# Changing an antibody Fv against a Cro/Cl family regulator

The target is a Cro/Cl family transcriptional regulator from Pseudomonadota.

Target sequence: MFKQKLIDHFVTATAAAKALGVSKSTVSLWKESVPWKYALLAEKLTNGAIKYDPVAYQKHNETAD

Starting Fv, each chain numbered sequentially: VH: QVQLLQSGAELVRPGASVTLSCKASGYGLTEPHVHWVKQTPVRGLDWIGAFILNPGFEASNQKVKGRAILTADKSSSTAYMELRSLTSEDSAVYYCTRTIDPGVPHVWGTGTTVTVSS VL: DVLMTQTPLSLPVSLGGQASISCRSSQSLLYQNGYRYLEWYLQKPGQSPKLLIYKDSKRASGVPDRFSGSGSGTDFTLKISRVETEDLGVYYCFQKLDDPLTFGGGTKLEIK

All structures here are computer models, and every effect on binding is predicted by scoring their interfaces, not measured.

## 1. VL D99N

What does exchanging an acid for its amide do in CDR-L3?

The modelled interaction gets weaker. VL D99 packs against target T12, hydrogen-bonds to T14 and forms a salt bridge with K24. The mutant has no reliable pose, but asparagine keeps the shape without the charge, suggesting that the charge matters. The starting design remains the incumbent.

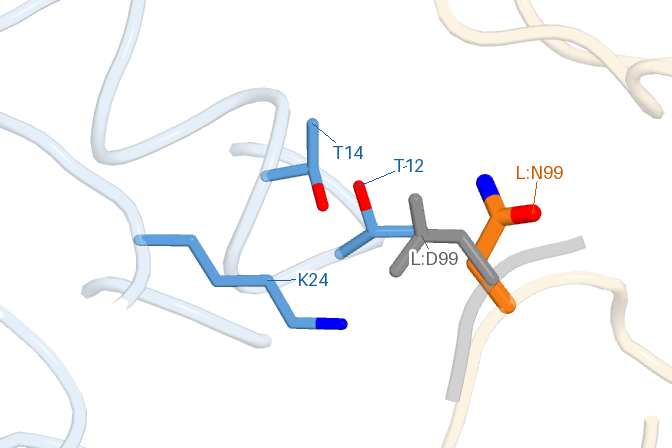
VL D99N near target T12, T14 and K24, with the old side chain gray, the new one orange and target residues blue. In every panel, a dashed line is a polar contact in that particular model; a bond that most other predictions lack is treated as absent in the text.

## 2. VH N54S, VL D98S and VL D99N

How do three neutral polar replacements fare together?

They are predicted to be damaging. In the incumbent, VH N54 makes a backbone hydrogen bond to target H9, and both VL aspartates pair with target K24. The mutant's placement is uncertain, and since D99N is unfavorable alone, neither serine can be judged.

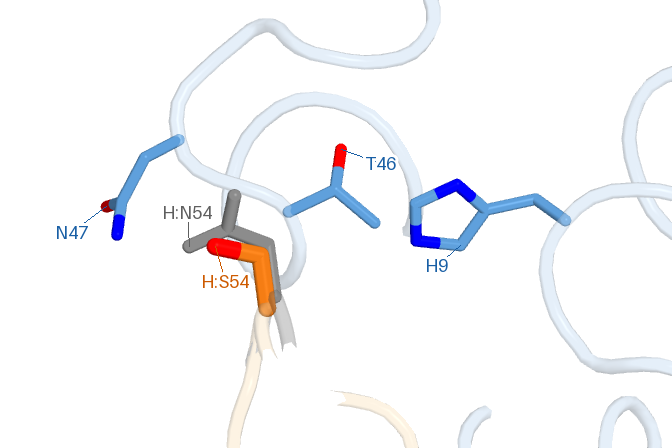
VH N54S near target H9, T46 and N47, with the mutant overlaid on the earlier pose.

## 3. VH I52D

What happens when an acid replaces this CDR-H2 isoleucine?

The change is predicted to destabilize the complex. VH I52 lies against target H9, F10 and V11, a largely nonpolar patch. No dependable pose emerges, but a carboxylate here would probably shed water without gaining a compensating partner.

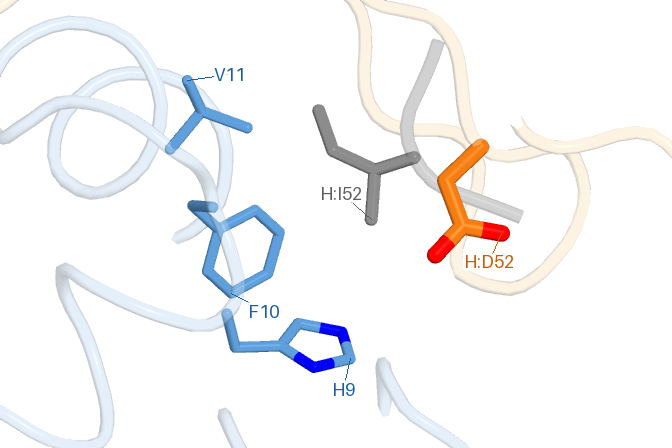
VH I52D near target H9, F10 and V11, with the mutant overlaid on the earlier pose.

## 4. VH I52T and VL L101N

What if two aliphatic residues become polar but uncharged?

The mutant is inferior by the score. Threonine keeps the branching of VH I52 but offers less nonpolar surface to target H9, F10 and V11, while VL L101 only grazes target V11 and T12. Poorer packing is plausible, though the pose is uncertain and the changes cannot be separated.

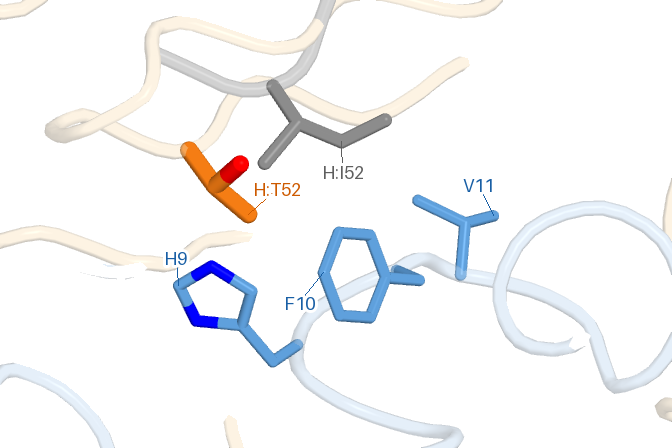
VH I52T beside target H9, F10 and V11.

## 5. VH F57L and A59G

How does CDR-H2 respond to two smaller residues?

The modelled interaction weakens. VH F57 rests on target A15, K18 and A19, and VH A59 brushes target F10, T12 and A15. Leucine may fit differently, or glycine may loosen the loop; without a trustworthy pose, the cause stays open.

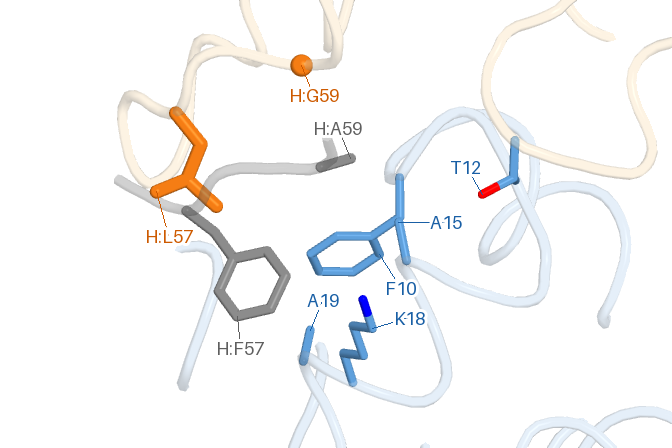
VH F57L and A59G near target F10, T12, A15, K18 and A19.

## 6. VH P55A, VH A59G and VL D99R

What follows from two changes in CDR-H2 and a charge reversal in CDR-L3?

This combination is predicted to be damaging, and it yields no reliable pose. VH P55 packs on target F10, and replacing it while adding glycine could make the loop more flexible. Arginine at VL 99 might also repel target K24, the aspartate's partner.

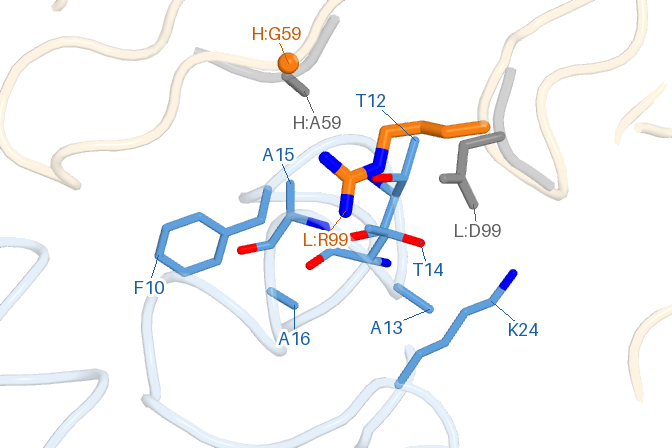
VL D99R and VH A59G near target F10, T12, T14, A15 and K24, with the mutant overlaid on the earlier pose.

## 7. VH N54I and VL Q32W

What comes of making CDR-H2 and CDR-L1 more hydrophobic?

The modelled interaction gets stronger, and this mutant becomes the incumbent. VH I54 keeps the backbone hydrogen bond to target H9 and adds packing against T46 and N47. VL W32 reaches target E32, where glutamine had no lasting contact, and VH H33 now packs on target H9. The broader interface probably helps, though neither change is tested alone.

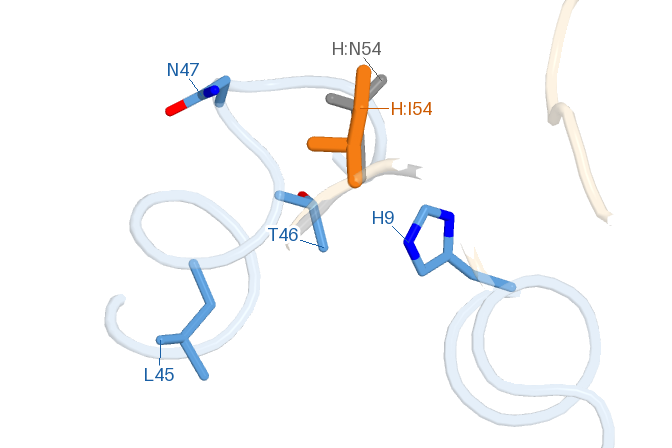
VH N54I beside target H9, L45, T46 and N47.

## 8. VH I52F and VL Y37F

How does phenylalanine fare at these two positions?

The pair is predicted to destabilize the complex severely, and the pose becomes uncertain. A rigid ring may not fit where VH I52 meets target H9, F10 and V11. VL Y37F also removes the hydroxyl available for hydrogen bonding to target Q4. Either change could contribute.

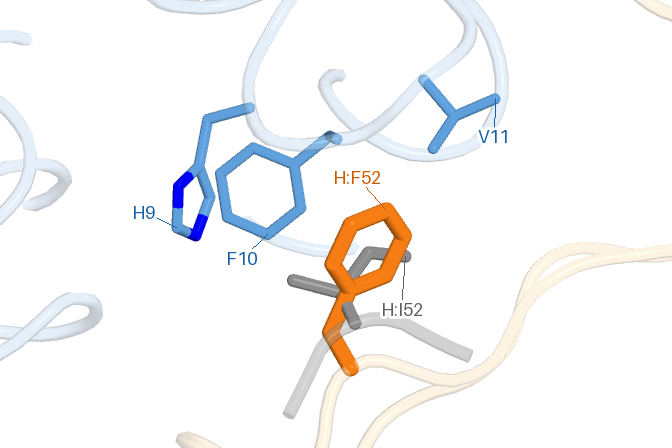
VH I52F near target H9, F10 and V11, with the mutant overlaid on the earlier pose.

## 9. VH F57I

What does isoleucine do in place of this CDR-H2 ring?

It is predicted to be advantageous and joins the incumbent. VH F57 packs on target A15 and K18, whereas I57 turns to F10; VH H33 loses its packing on target H9. Isoleucine's shape may suit the nonpolar surface at F10. Leucine fared differently in mutant 5, but A59G confounds that comparison.

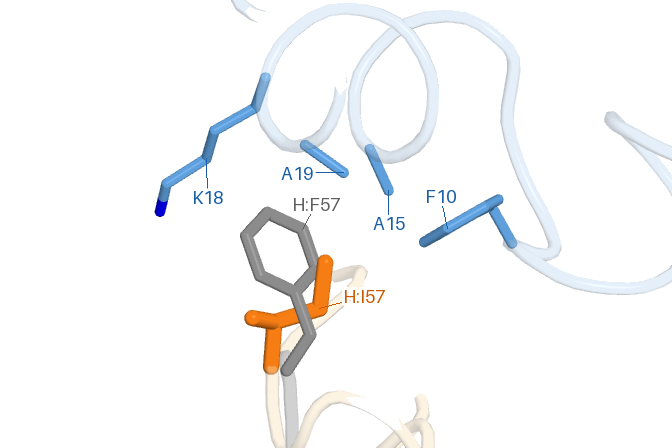
VH F57I among target F10, A15, K18 and A19.

## 10. VL L101H

What is the effect of histidine at this CDR-L3 position?

The change is predicted to be tolerated, with no clear gain, so the incumbent stays. Leucine only skims target V11 and T12, while histidine packs on both and hydrogen-bonds to the V11 backbone. The cost of burying a polar ring may cancel the extra contacts.

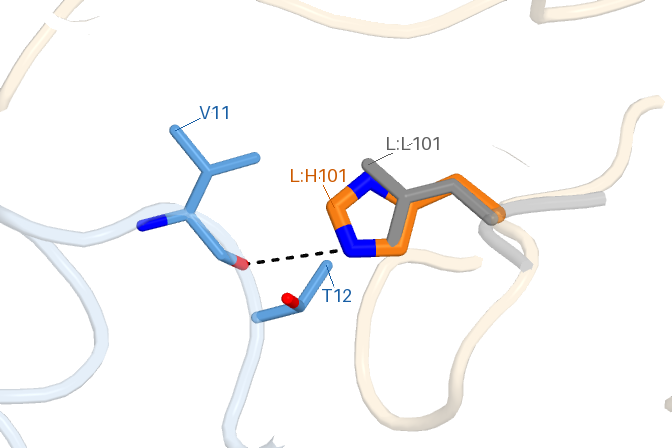
VL L101H beside target V11 and T12.

## 11. VH P32T, VL Y31K and VL D98R

How do two new positive charges and a threonine fare?

The score is essentially level, and the incumbent is retained. VL K31 gives up tyrosine's packing and hydrogen bond to target Q4, VL R98 loses the salt bridge to target K24, and VH T32 loses a faint contact with target H9. VL N33 also loses its bond to target Q4.

Meanwhile, VH H33 shifts its hydrogen bond from the backbone of target D8 to that of H9, where it also packs, and VH I57 reaches target K18. These gains may offset the losses.

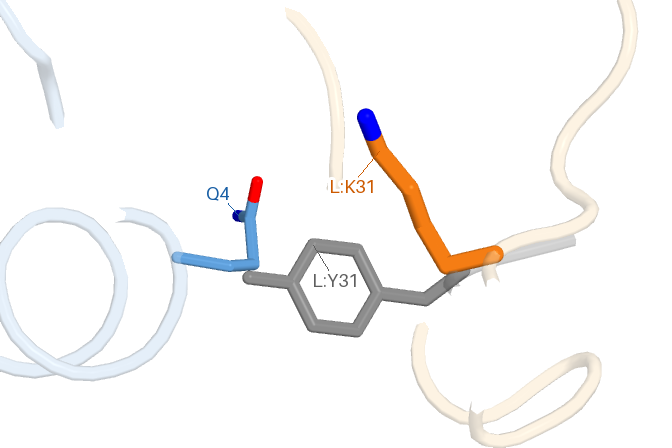
VL Y31K near target Q4, with the old binder overlaid on the new pose.

## 12. VH A50Y

What happens when this CDR-H2 alanine becomes a large aromatic residue?

The mutant is inferior by the score. Both side chains pack on target V11, but tyrosine seems to shift the interface. VH A59 loses target V11, VL Y31 trades target Q4 for I7, and VL D99 loses its hydrogen bond to target T14. New contacts from VH I57 to target A19 and VL W32 to target K3 apparently do not compensate.

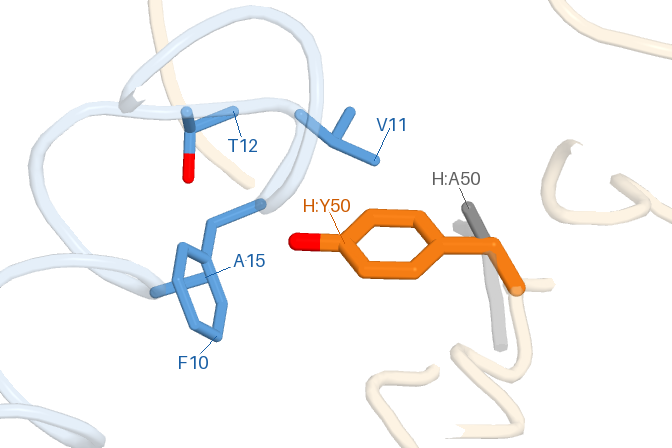
VH A50Y among target F10, V11, T12 and A15.

## 13. VL Y37R

What does a positive charge do at this CDR-L1 position?

It is predicted to stabilize the complex and is carried forward. Tyrosine packs on target Q4, while arginine forms a salt bridge with D8, one helical turn along. Its length and complementary charge probably explain the gain.

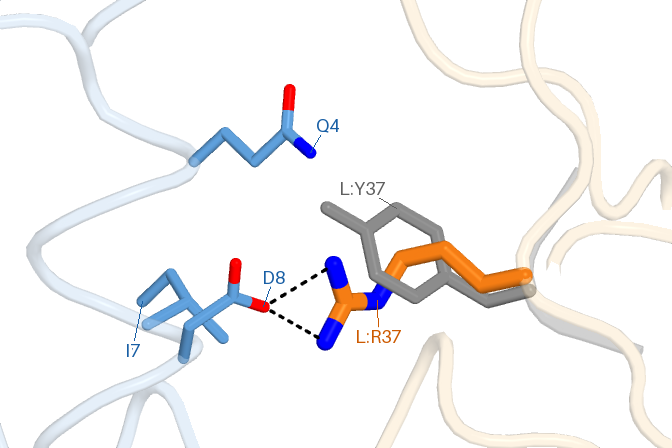
VL Y37R near target Q4, I7 and D8.

## 14. VH H33S, D101V and P102E

How does one change in CDR-H1 combine with two in CDR-H3?

The mutant is superior by the score and becomes the incumbent. VH H33 hydrogen-bonds to the backbone of target D8 and packs on H9 and V11, whereas serine only grazes V11. Neither CDR-H3 position makes steady contact before or after. Although VH I57 gains packing on target A15, the contacts do not explain the improvement or single out a change.

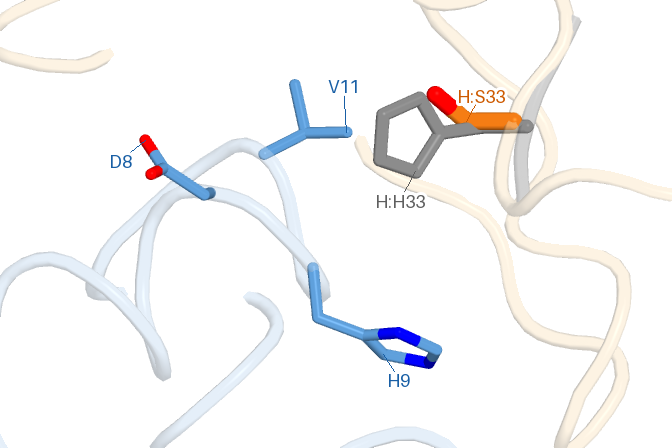
VH H33S near target D8, H9 and V11.

## 15. VL D99S

What if this CDR-L3 acid becomes a small hydroxyl side chain?

The modelled interaction is weaker. Serine still packs on target T12 but loses the hydrogen bond to T14 and the salt bridge to K24. Together with D99N, this suggests that the site needs a carboxylate, and polarity alone is insufficient.

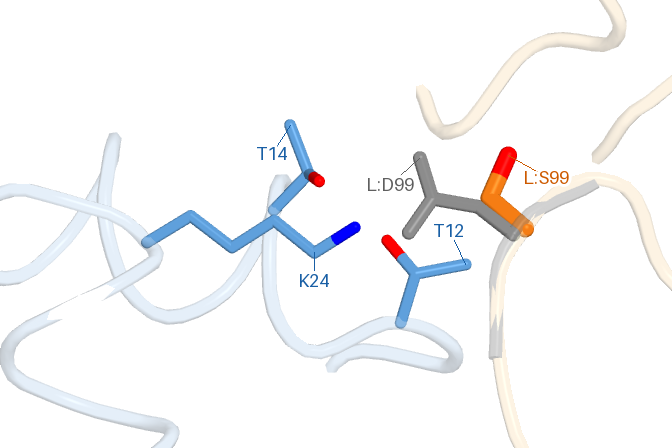
VL D99S beside target T12, T14 and K24.

## 16. VL W32S and N33D

What do a serine and an acid do side by side in CDR-L1?

They are predicted to be damaging. VL W32 packs on target K31 and E32 and hydrogen-bonds to E32; serine instead bonds to target K3 and the backbones of S28 and W30. VL D33 trades a faint touch on target E32 for packing on K3 and Q4. These contacts may not replace the broad indole surface, though the aspartate could also be responsible.

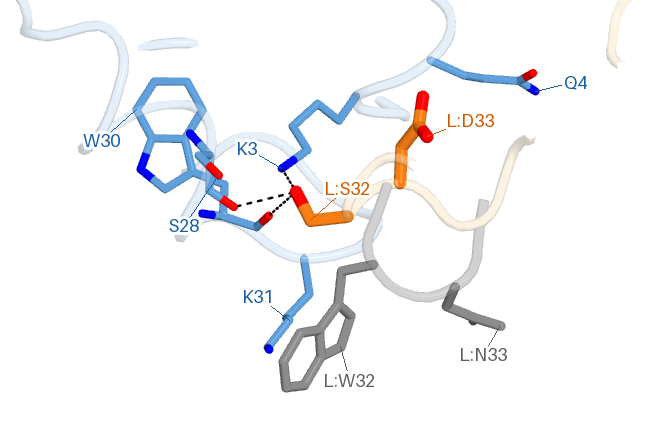
VL W32S and N33D near target K3, Q4, S28, W30 and K31, with the old binder overlaid on the new pose.

## What the target wants

The best design is mutant 14, carrying VH H33S, N54I, F57I, D101V and P102E with VL Q32W and Y37R. Its modelled interaction is far stronger than the starting design's, and its interface is predicted with moderate confidence.

Final Fv: VH: QVQLLQSGAELVRPGASVTLSCKASGYGLTEPSVHWVKQTPVRGLDWIGAFILIPGIEASNQKVKGRAILTADKSSSTAYMELRSLTSEDSAVYYCTRTIVEGVPHVWGTGTTVTVSS VL: DVLMTQTPLSLPVSLGGQASISCRSSQSLLYWNGYRRLEWYLQKPGQSPKLLIYKDSKRASGVPDRFSGSGSGTDFTLKISRVETEDLGVYYCFQKLDDPLTFGGGTKLEIK

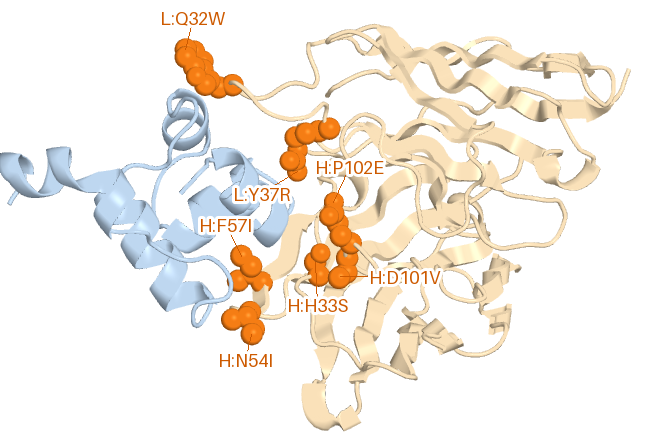
The final complex, with the target pale blue, the binder pale orange and side chains that differ from the start as orange spheres.

The predictions favor aliphatic CDR-H2 residues around target H9, F10 and V11: isoleucine at VH 52 and 57, with a small alanine at VH 50. VH I54, reaching target T46 and N47, and VL W32, against target K31 and E32, are favored as a pair. Complementary charges flank this core, with VL R37 meeting target D8 and VL D99 meeting target T14 and K24. VL D98 also pairs with K24 but appears more replaceable.

The predictions disfavor removing the charge at VL 99, placing an acid at VH 52 or putting tyrosine's bulk at VH 50. Threonine or phenylalanine at VH 52, glycine at VH 59 and serine at VL 32 also warrant caution, though each appears only alongside other changes.